Interviewer: The target is a type II toxin-antitoxin system RelE family toxin from Abiotrophia: MRQIQYSKDAFKFLKKQSKQDSARIISAIERKLPDEDDGPLIGHPPFRKLRVGNFRVIYVNNDVIEIVNIGNRGEIYRRIP

The starting design is an antibody Fv: VH: QVQLVQSGAEVKKPGSSVKVSCKASGGTFGISAASWVRQAPGQGLEWMGWILPFIDLINYAQKFQGRVIITADESSNTAYMELNSLKSEDTAVYYCAKPDLNGEWWDIRELASRLEIWGQGTMVTVSS VL: DIVLTQTPLSLPVSLGDQASISCRSSQSVVYSNGEQYLHWYLQKPGQSPKLLIYKVSNRLSGVPDRFSGSGSGTDFTLKISRVEAEDLGVYFCSQLDYSMTVTFGAGTKLELK

Structure prediction before any mutation:
């Protein structure tokens, strides 16, 4: 079982969404990562991405999967550390 | 400090139901995670279930499936546990508990299992 | 389903003794980096349980350093290097399994001889 940890920013974003959207985002993260992602975030190593509908998940695949940020399409790149 | 305050003691008849409330005050994350654990007189701790309301996840111990309903109202920072079809063996102190997440990182497994903050307990007595 | 077996069920001690409490799991639940969600609690008479150690070996802030946790796989230990009167009570281990269910051990009562 891969360990997944989430940033405080990811928590704050999830709190703002509908419960249905938050559940869908979490389910996708926990089921798919790291094997079924949408590849590297071009120009931003070591970040990788996962698409969940209109949401984007930015993460790092270390010994622990680190969910750095979650955001809407088009807005997510402004929140990359 | 984060505190969990539970509703008062109850005396119930077999076949009835009880609903215990658990209100969080203080702290950063409120009732974003809550667990229910009971303890019969002179016995050990028995996990009943947890709820993660912000992501709409709930899990129940198999023993209580079909009899327990755990809910949360994030706007009032209150979790609830309802136990139906009460029997004398349900006589116990019922605790709510939660993690205290002040770090920059969190994981779902710690939310579900790290019971850092405990309510005072609610005695439920089931007698005919 | 995980079963947590605590030994001993009763541990009589004198103040100042070293104490050791075992928690054995029927199943190894290990995540990346060796993480295991095994936690230790103390319940003093008439009180709610109190978290002491989380994830095997991490002392909660405010817990004295005479408490230490160790172990891996299926075998876990809580040690108290020098028992004080405030340490008396019942100790429980708990573990989260892969199905996200929580199990408690039956408890170990630390009591005076």
């Amino acid at each position: 079982m891969r360990q997944i940890q989430y940033s405080k920013d990811a928590f704050k974003f999830l709190k703002k969404q509908s419960k249905q959207d938050s559940a869908r985002i979490i389910s996708a993260i926990e089921r798919k990562l790291p094997d079924e992602d949408d590849g590297p975030l071009i120009g931003h190593p070591p970040f990788r991405k996962l698409r969940v509908g209109n949401f984007r998940v930015i993460y790092v695949n270390n010994d622990v999967i680190e969910i750095v940020n979650i955001g809407n399409r088009g807005e997510i790149y402004r929140r990359i550390p | 400090q984060v505190q969990l305050v539970q509703s008062g003691a109850e005396v119930k008849k077999p076949g009835s139901s009880v609903k215990v409330s658990c209100k969080a005050s203080g702290g950063t994350f409120g009732i974003s995670a809550a667990s229910w654990v009971r303890q019969a007189p002179g016995q050990g701790l028995e996990w009943m279930g947890w709820i993660l309301p912000f992501i709409d996840l709930i899990n129940y111990a198999q023993k209580f499936q079909g009899r327990v309903i755990i809910t949360a109202d994030e706007s009032s920072n209150t979790a609830y546990m309802e136990l139906n079809s009460l029997k004398s063996e349900d006589t116990a102190v019922y605790y709510c508990a939660k993690p205290d997440l002040n770090g920059e990182w969190w994981d779902i497994r710690e939310l579900a299992s790290r019971l850092e903050i405990w309510g005072q307990g609610t005695m439920v007595t089931v007698s005919s | 389903d995980i079963v947590l077996t605590q030994t001993p069920l009763s541990l009589p001690v004198s103040l100042g003794d070293q104490a050791s409490i075992s928690c054995r799991s029927s199943q190894s639940v290990v995540y990346s980096n060796g993480e295991q969600y095994l936690h230790w609690y103390l319940q003093k008479p008439g009180q709610s349980p109190k978290l002491l150690i989380y994830k095997v070996s991490n002392r909660l802030s405010g817990v004295p350093d005479r408490f230490s946790g160790s172990g891996s796989g299926t075998d876990f230990t809580l040690k108290i290097s020098r028992v004080e009167a405030e340490d008396l009570g019942v100790y429980f281990c708990s573990q989260l399994d892969y199905s996200m269910t929580v199990t408690f051990g039956a408890g170990t009562k630390l009591e005076l001889k």

Where do they meet?

Designer: The heavy chain, HC, covers the target's strand at Gln5 to Ser7 and a helical face including Phe11, Leu14 and Ile26. The light chain, LC, meets Met1, Gln3, Asp63 and Val64. Numbering is sequential along each chain, and residues without HC or LC belong to the target. All structures and binding verdicts here come from computation, not measurement.

Interviewer: Does HC p.Phe54Leu/p.Asp56Gln disrupt association?

Designer: Yes, severely, in the prediction. In CDR-H2, HC Phe54 lies against Phe11, Leu14 and Lys15, and HC Asp56 against Lys19. The variant has no reliable pose. Losing the ring or the negative charge near those lysines could be responsible.

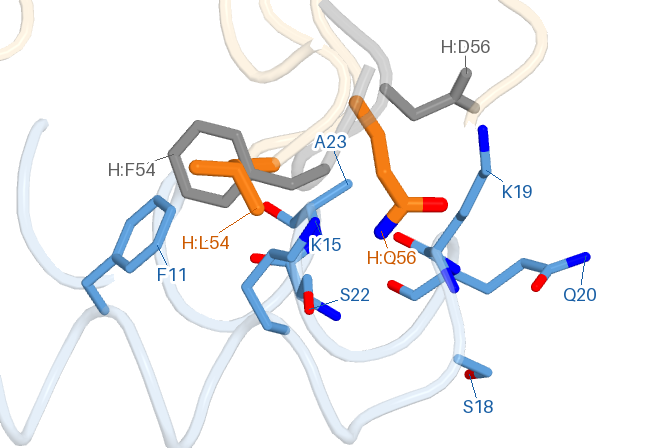
HC p.Phe54Leu/p.Asp56Gln overlaid on the earlier pose near Phe11, Lys15 and Lys19, with old side chains gray, new ones orange and target residues blue. Throughout, dashed lines are the polar contacts of just the one model drawn; the text counts only contacts that most of the models share.

Interviewer: Does HC p.Phe29Met/p.Trp106Gln with LC p.Tyr98Leu give the target a stronger partner?

Designer: No, a far weaker one is predicted, with no dependable placement. Three aromatic contacts are replaced together: HC Phe29 with Phe11, LC Tyr98 with Met1, and HC Trp106, in CDR-H3, with Tyr6, Phe11 and Leu14. Polar glutamine seems ill suited to that last patch.

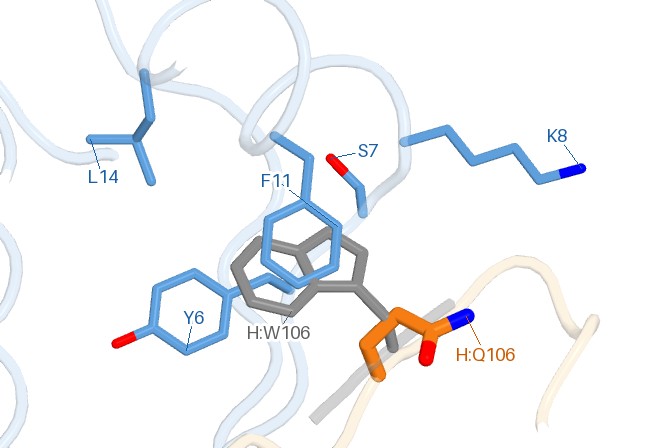
HC p.Trp106Gln beside Tyr6, Phe11 and Leu14.

Interviewer: Does HC p.Trp105Val/p.Trp106Phe with LC p.Tyr98Met make a better binder?

Designer: No, a much worse one in the model, and its position is uncertain. HC Trp105 normally spans Gln5, Tyr6, Ser7 and Glu66. Valine probably cannot cover that much strand, though the other replacements may contribute.

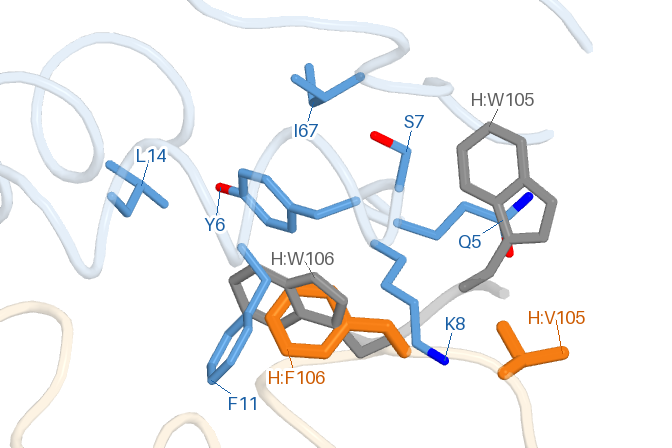
HC p.Trp105Val/p.Trp106Phe overlaid on the earlier pose near Gln5, Tyr6 and Phe11.

Interviewer: Is HC p.Ser32Asn expected to increase affinity?

Designer: No, a large decrease is expected. This replacement alone leaves no convincing pose. HC Ser32, in CDR-H1, sits against Phe11, so I infer there is little room for a bulkier polar group.

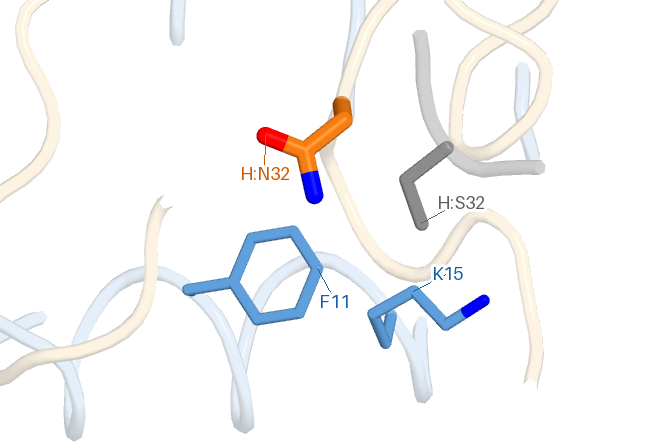
HC p.Ser32Asn overlaid on the earlier pose near Phe11 and Lys15.

Interviewer: What does HC p.Phe54Leu with LC p.Tyr31Arg do to binding?

Designer: Decline, and a steep one as predicted, with no settled pose. LC Tyr31, in CDR-L1, normally covers Met1 and Gln3. Leucine at HC 54 recurs in a setback, suggesting the ring matters, but again it has company.

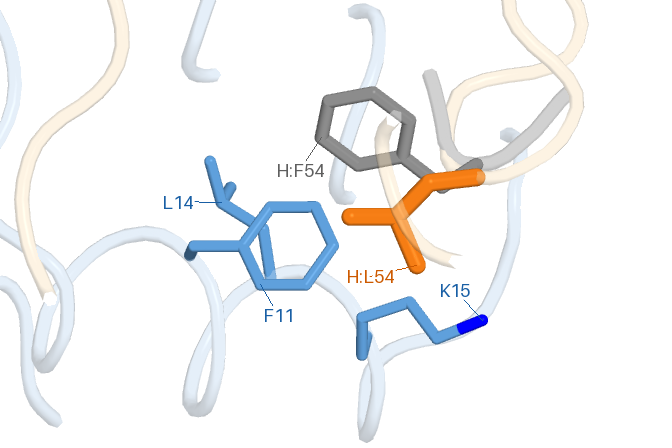
HC p.Phe54Leu overlaid on the earlier pose near Phe11, Leu14 and Lys15.

Interviewer: Does HC p.Ser32Lys/p.Phe54Arg with LC p.Ser32Arg outperform the working design?

Designer: No, it is predicted to underperform badly and cannot be placed reliably. The HC replacements bring positive charges toward a lysine-rich helix, so repulsion is plausible. LC Ser32, which hydrogen-bonds to the backbone of Met1, Gln3 and Asp63, also becomes much larger.

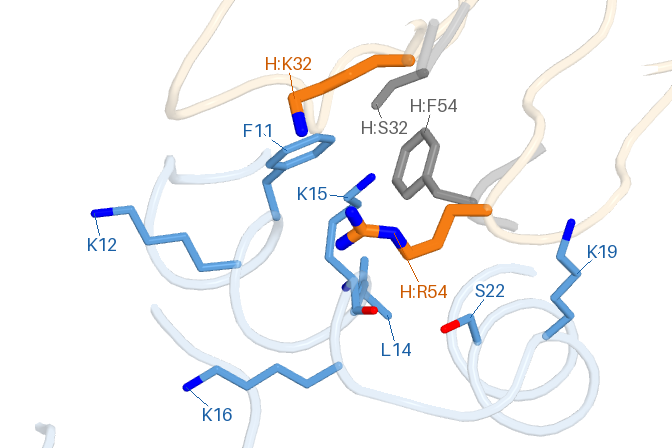
HC p.Ser32Lys/p.Phe54Arg overlaid on the earlier pose near Phe11, Lys15 and Lys19.

Interviewer: Does LC p.Tyr31Phe/p.Ser32Lys disrupt association?

Designer: Yes, the model shows heavy disruption and no trustworthy pose. Both positions face the target's N-terminus. Phenylalanine keeps the ring, so I suspect lysine's positive charge near Arg2, without being able to separate them.

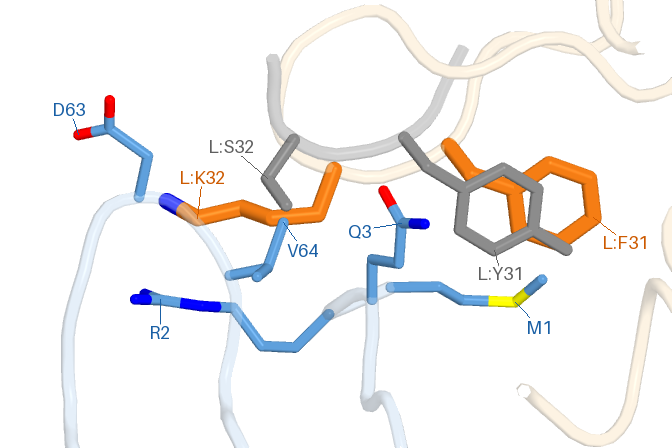
LC p.Tyr31Phe/p.Ser32Lys beside Met1, Arg2 and Gln3.

Interviewer: Does HC p.Pro53Asp/p.Asp56Tyr with LC p.Ser32Pro make a stronger partner?

Designer: No, a weaker one is predicted, its placement unresolved. HC Pro53 has a backbone hydrogen bond to Lys19, which HC Asp56 also touches. Proline at LC 32 lacks a backbone NH and could upset pairing with Met1. Either region might be responsible.

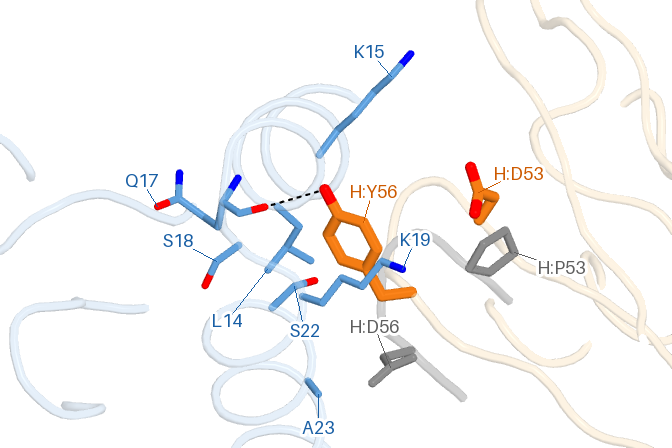
HC p.Pro53Asp/p.Asp56Tyr beside Lys15, Lys19 and Ser22.

Interviewer: Does LC p.Val29His/p.Tyr98Phe make a better binder?

Designer: Yes, a far better one by prediction, and it becomes the working design. LC 29 has no persistent target contact before or after. LC Phe98, in CDR-L3, meets Met1 as tyrosine does, while LC Ser32 loses its bond to the Gln3 backbone. A less polar ring may suit methionine, but the contacts don't explain so large a gain.

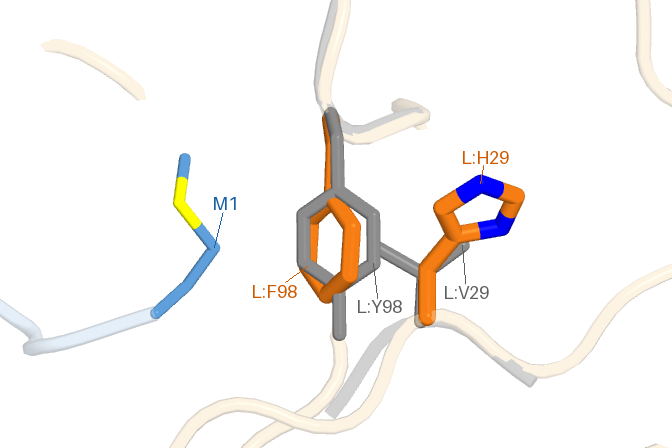
LC p.Val29His/p.Tyr98Phe with Met1.

Interviewer: Is LC p.Glu35Thr expected to increase affinity?

Designer: Yes, an increase is expected, so it joins the working design. Like the glutamate in this CDR-L1 position, threonine touches and hydrogen-bonds to Gln3, though LC Asn33 loses Val64. Perhaps a short, neutral side chain makes the same bond at less cost in flexibility and desolvation.

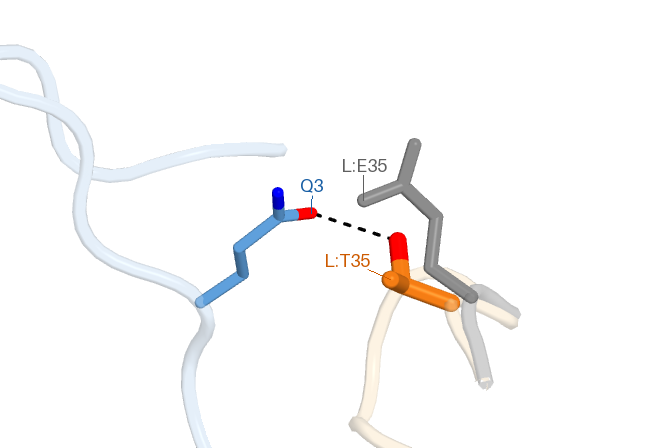
LC p.Glu35Thr beside Gln3.

Interviewer: What is your verdict on HC p.Phe29Leu/p.Trp105His/p.Trp106Met?

Designer: Decline, predicted to be large. HC Leu29 only grazes Phe11 and Lys15. HC His105 retains just Gln5 from the tryptophan's broad footprint. HC Met106 keeps backbone pairing with Tyr6 but loses Leu14 and the other hydrogen bonds to the strand. Smaller side chains apparently leave this surface underfilled.

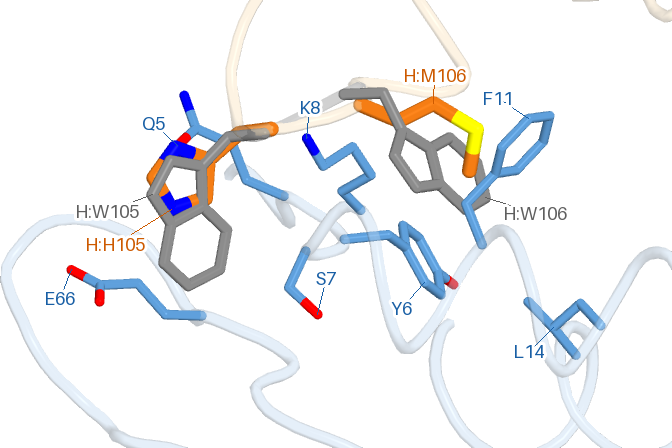
HC p.Trp105His/p.Trp106Met beside Gln5, Tyr6, Phe11 and Leu14.

Interviewer: Does HC p.Phe29Tyr with LC p.Thr35Asp outperform the working design?

Designer: No, it falls far behind in the prediction. HC Tyr29 no longer holds Phe11, and HC Ser32 and HC Phe54 lose Phe11 and Leu14 respectively. LC Asp35 keeps the Gln3 hydrogen bond without the packing. The added hydroxyl or the restored charge may be costly, despite new bonds from HC Arg109 to Gln3 and Ile4.

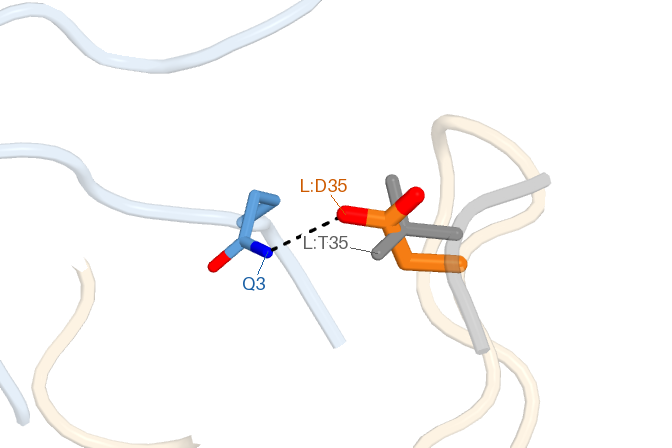
LC p.Thr35Asp beside Gln3.

Interviewer: Does HC p.Trp106Tyr disrupt association?

Designer: No, predicted association is about the same, and the working design keeps tryptophan. Tyrosine preserves backbone pairing with Tyr6 and contact with Phe11, and adds Lys8, but loses Leu14, the Tyr6 packing and the extra strand bonds. New contacts from HC Phe29 to Lys12 and Lys15 may compensate.

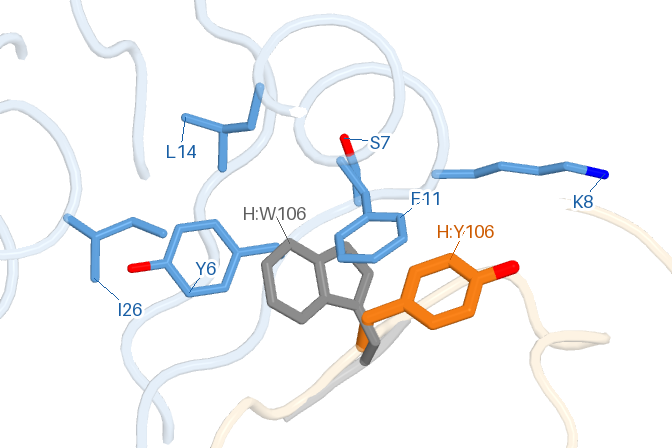
HC p.Trp106Tyr beside Tyr6, Lys8 and Phe11.

Interviewer: Does HC p.Ile55His give the target a stronger partner?

Designer: No, the computed partner is much weaker. Histidine still reaches Ile26 from CDR-H2, but the pose shifts: HC Phe29 and HC Ser32 leave Phe11, and HC Phe54 leaves Leu14. A polar ring seems a poor fit against this hydrophobic helix face.

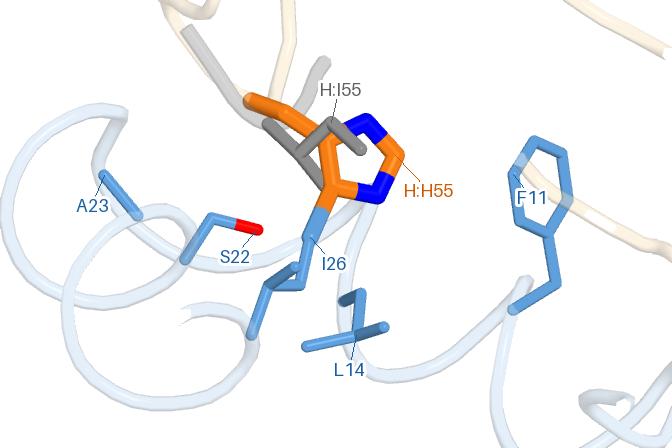
HC p.Ile55His beside Leu14, Ser22 and Ile26.

Interviewer: Does HC p.Glu104Gln/p.Trp106Leu make a better binder?

Designer: No, it is modelled as far worse. HC Gln104 keeps the backbone bond to Lys8, though without a complementary charge. HC Leu106 still pairs with the Tyr6 backbone but rests only against Phe11, and HC Ile108 loses Glu30. Backbone pairing alone appears insufficient, though either replacement could be responsible.

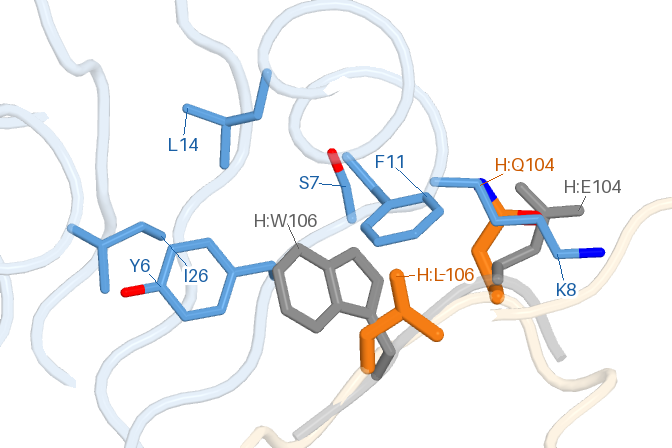
HC p.Glu104Gln/p.Trp106Leu beside Tyr6, Lys8 and Phe11.

Interviewer: Is LC p.Tyr31Leu/p.Ser32Leu/p.Tyr37Phe expected to increase affinity?

Designer: No, essentially no change is expected, so it is not carried forward. LC Leu31 keeps Met1 and Gln3 but loses Arg2. LC Leu32 picks up Arg2 and preserves backbone pairing with Met1, while LC Phe37 drops the hydrogen bond to Gln3. Bulk alone therefore seems acceptable at LC 32.

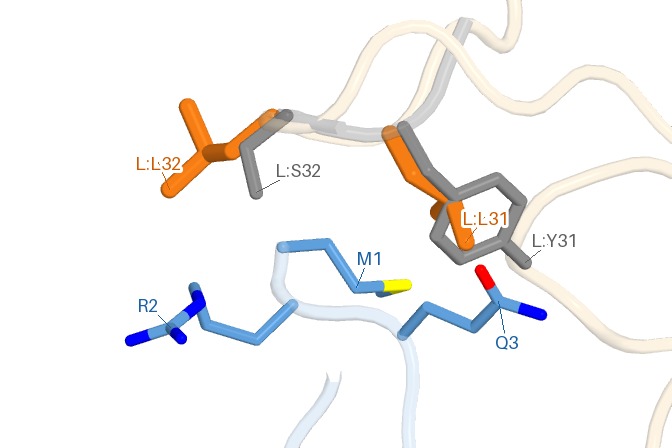
LC p.Tyr31Leu/p.Ser32Leu beside Met1, Arg2 and Gln3.

Interviewer: A verdict on HC p.Pro53Val/p.Asp107Ser with LC p.Tyr37Phe?

Designer: Improvement, as predicted, and all three enter the working design. HC 53 only brushes Lys19 before and after. HC Ser107 gives up aspartate's hydrogen bond to Gln3 and just skims the strand. LC Phe37 trades its Gln3 bond for packing, and LC Asn33 and LC Thr35 lose their bonds there too. Gln3 may need covering more than bonding, but no single replacement can take the credit.

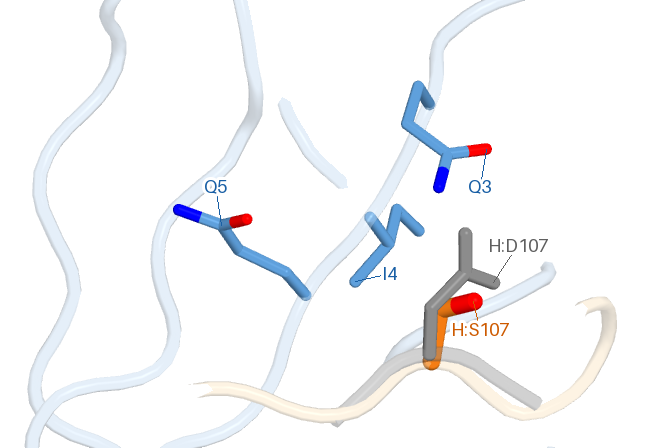
HC p.Asp107Ser beside Gln3, Ile4 and Gln5.

Interviewer: Which design comes out best overall?

Designer: That one, with a confident modelled interface and far better predicted binding than the start. It carries HC p.Pro53Val/p.Asp107Ser and LC p.Val29His/p.Glu35Thr/p.Tyr37Phe/p.Tyr98Phe.

Its sequence is: VH: QVQLVQSGAEVKKPGSSVKVSCKASGGTFGISAASWVRQAPGQGLEWMGWILVFIDLINYAQKFQGRVIITADESSNTAYMELNSLKSEDTAVYYCAKPDLNGEWWSIRELASRLEIWGQGTMVTVSS VL: DIVLTQTPLSLPVSLGDQASISCRSSQSHVYSNGTQFLHWYLQKPGQSPKLLIYKVSNRLSGVPDRFSGSGSGTDFTLKISRVEAEDLGVYFCSQLDFSMTVTFGAGTKLELK

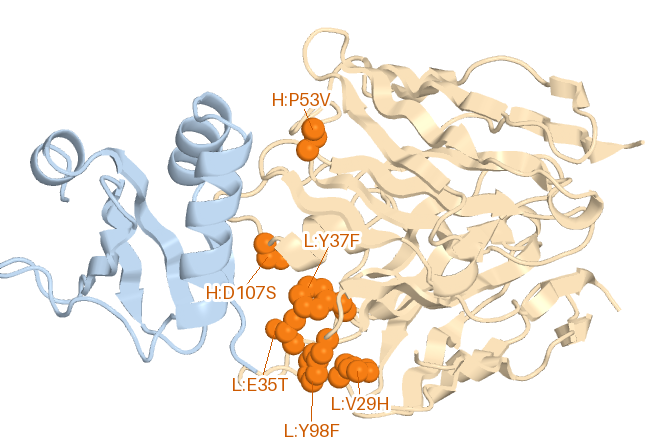
The whole final complex, with the target pale blue, the binder pale orange and side chains that differ from the start as orange spheres.

Interviewer: What does this target want from a binder?

Designer: The predictions favor large aromatics along its strand: tryptophan at HC 105, and tryptophan or tyrosine at HC 106, with the backbone paired to Tyr6. On the helices, they favor keeping HC Phe29 and HC Phe54 around Phe11, a small HC Ser32, and hydrophobic HC Ile55 against Ile26. Salt bridges from HC Glu74 to Lys15 and HC Arg109 to Glu30 persist, though neither is tested.

Around Met1 and Gln3, they favor backbone pairing through LC 32 and neutral side chains: threonine at LC 35 and, on evidence from combined replacements, phenylalanine at LC 37 and LC 98 and serine at HC 107.

They disfavor asparagine at HC 32 and histidine at HC 55. Less certainly, since those replacements come in groups, they argue against shrinking the heavy-chain aromatics to nonaromatic side chains or adding positive charge near the target's lysines and N-terminus.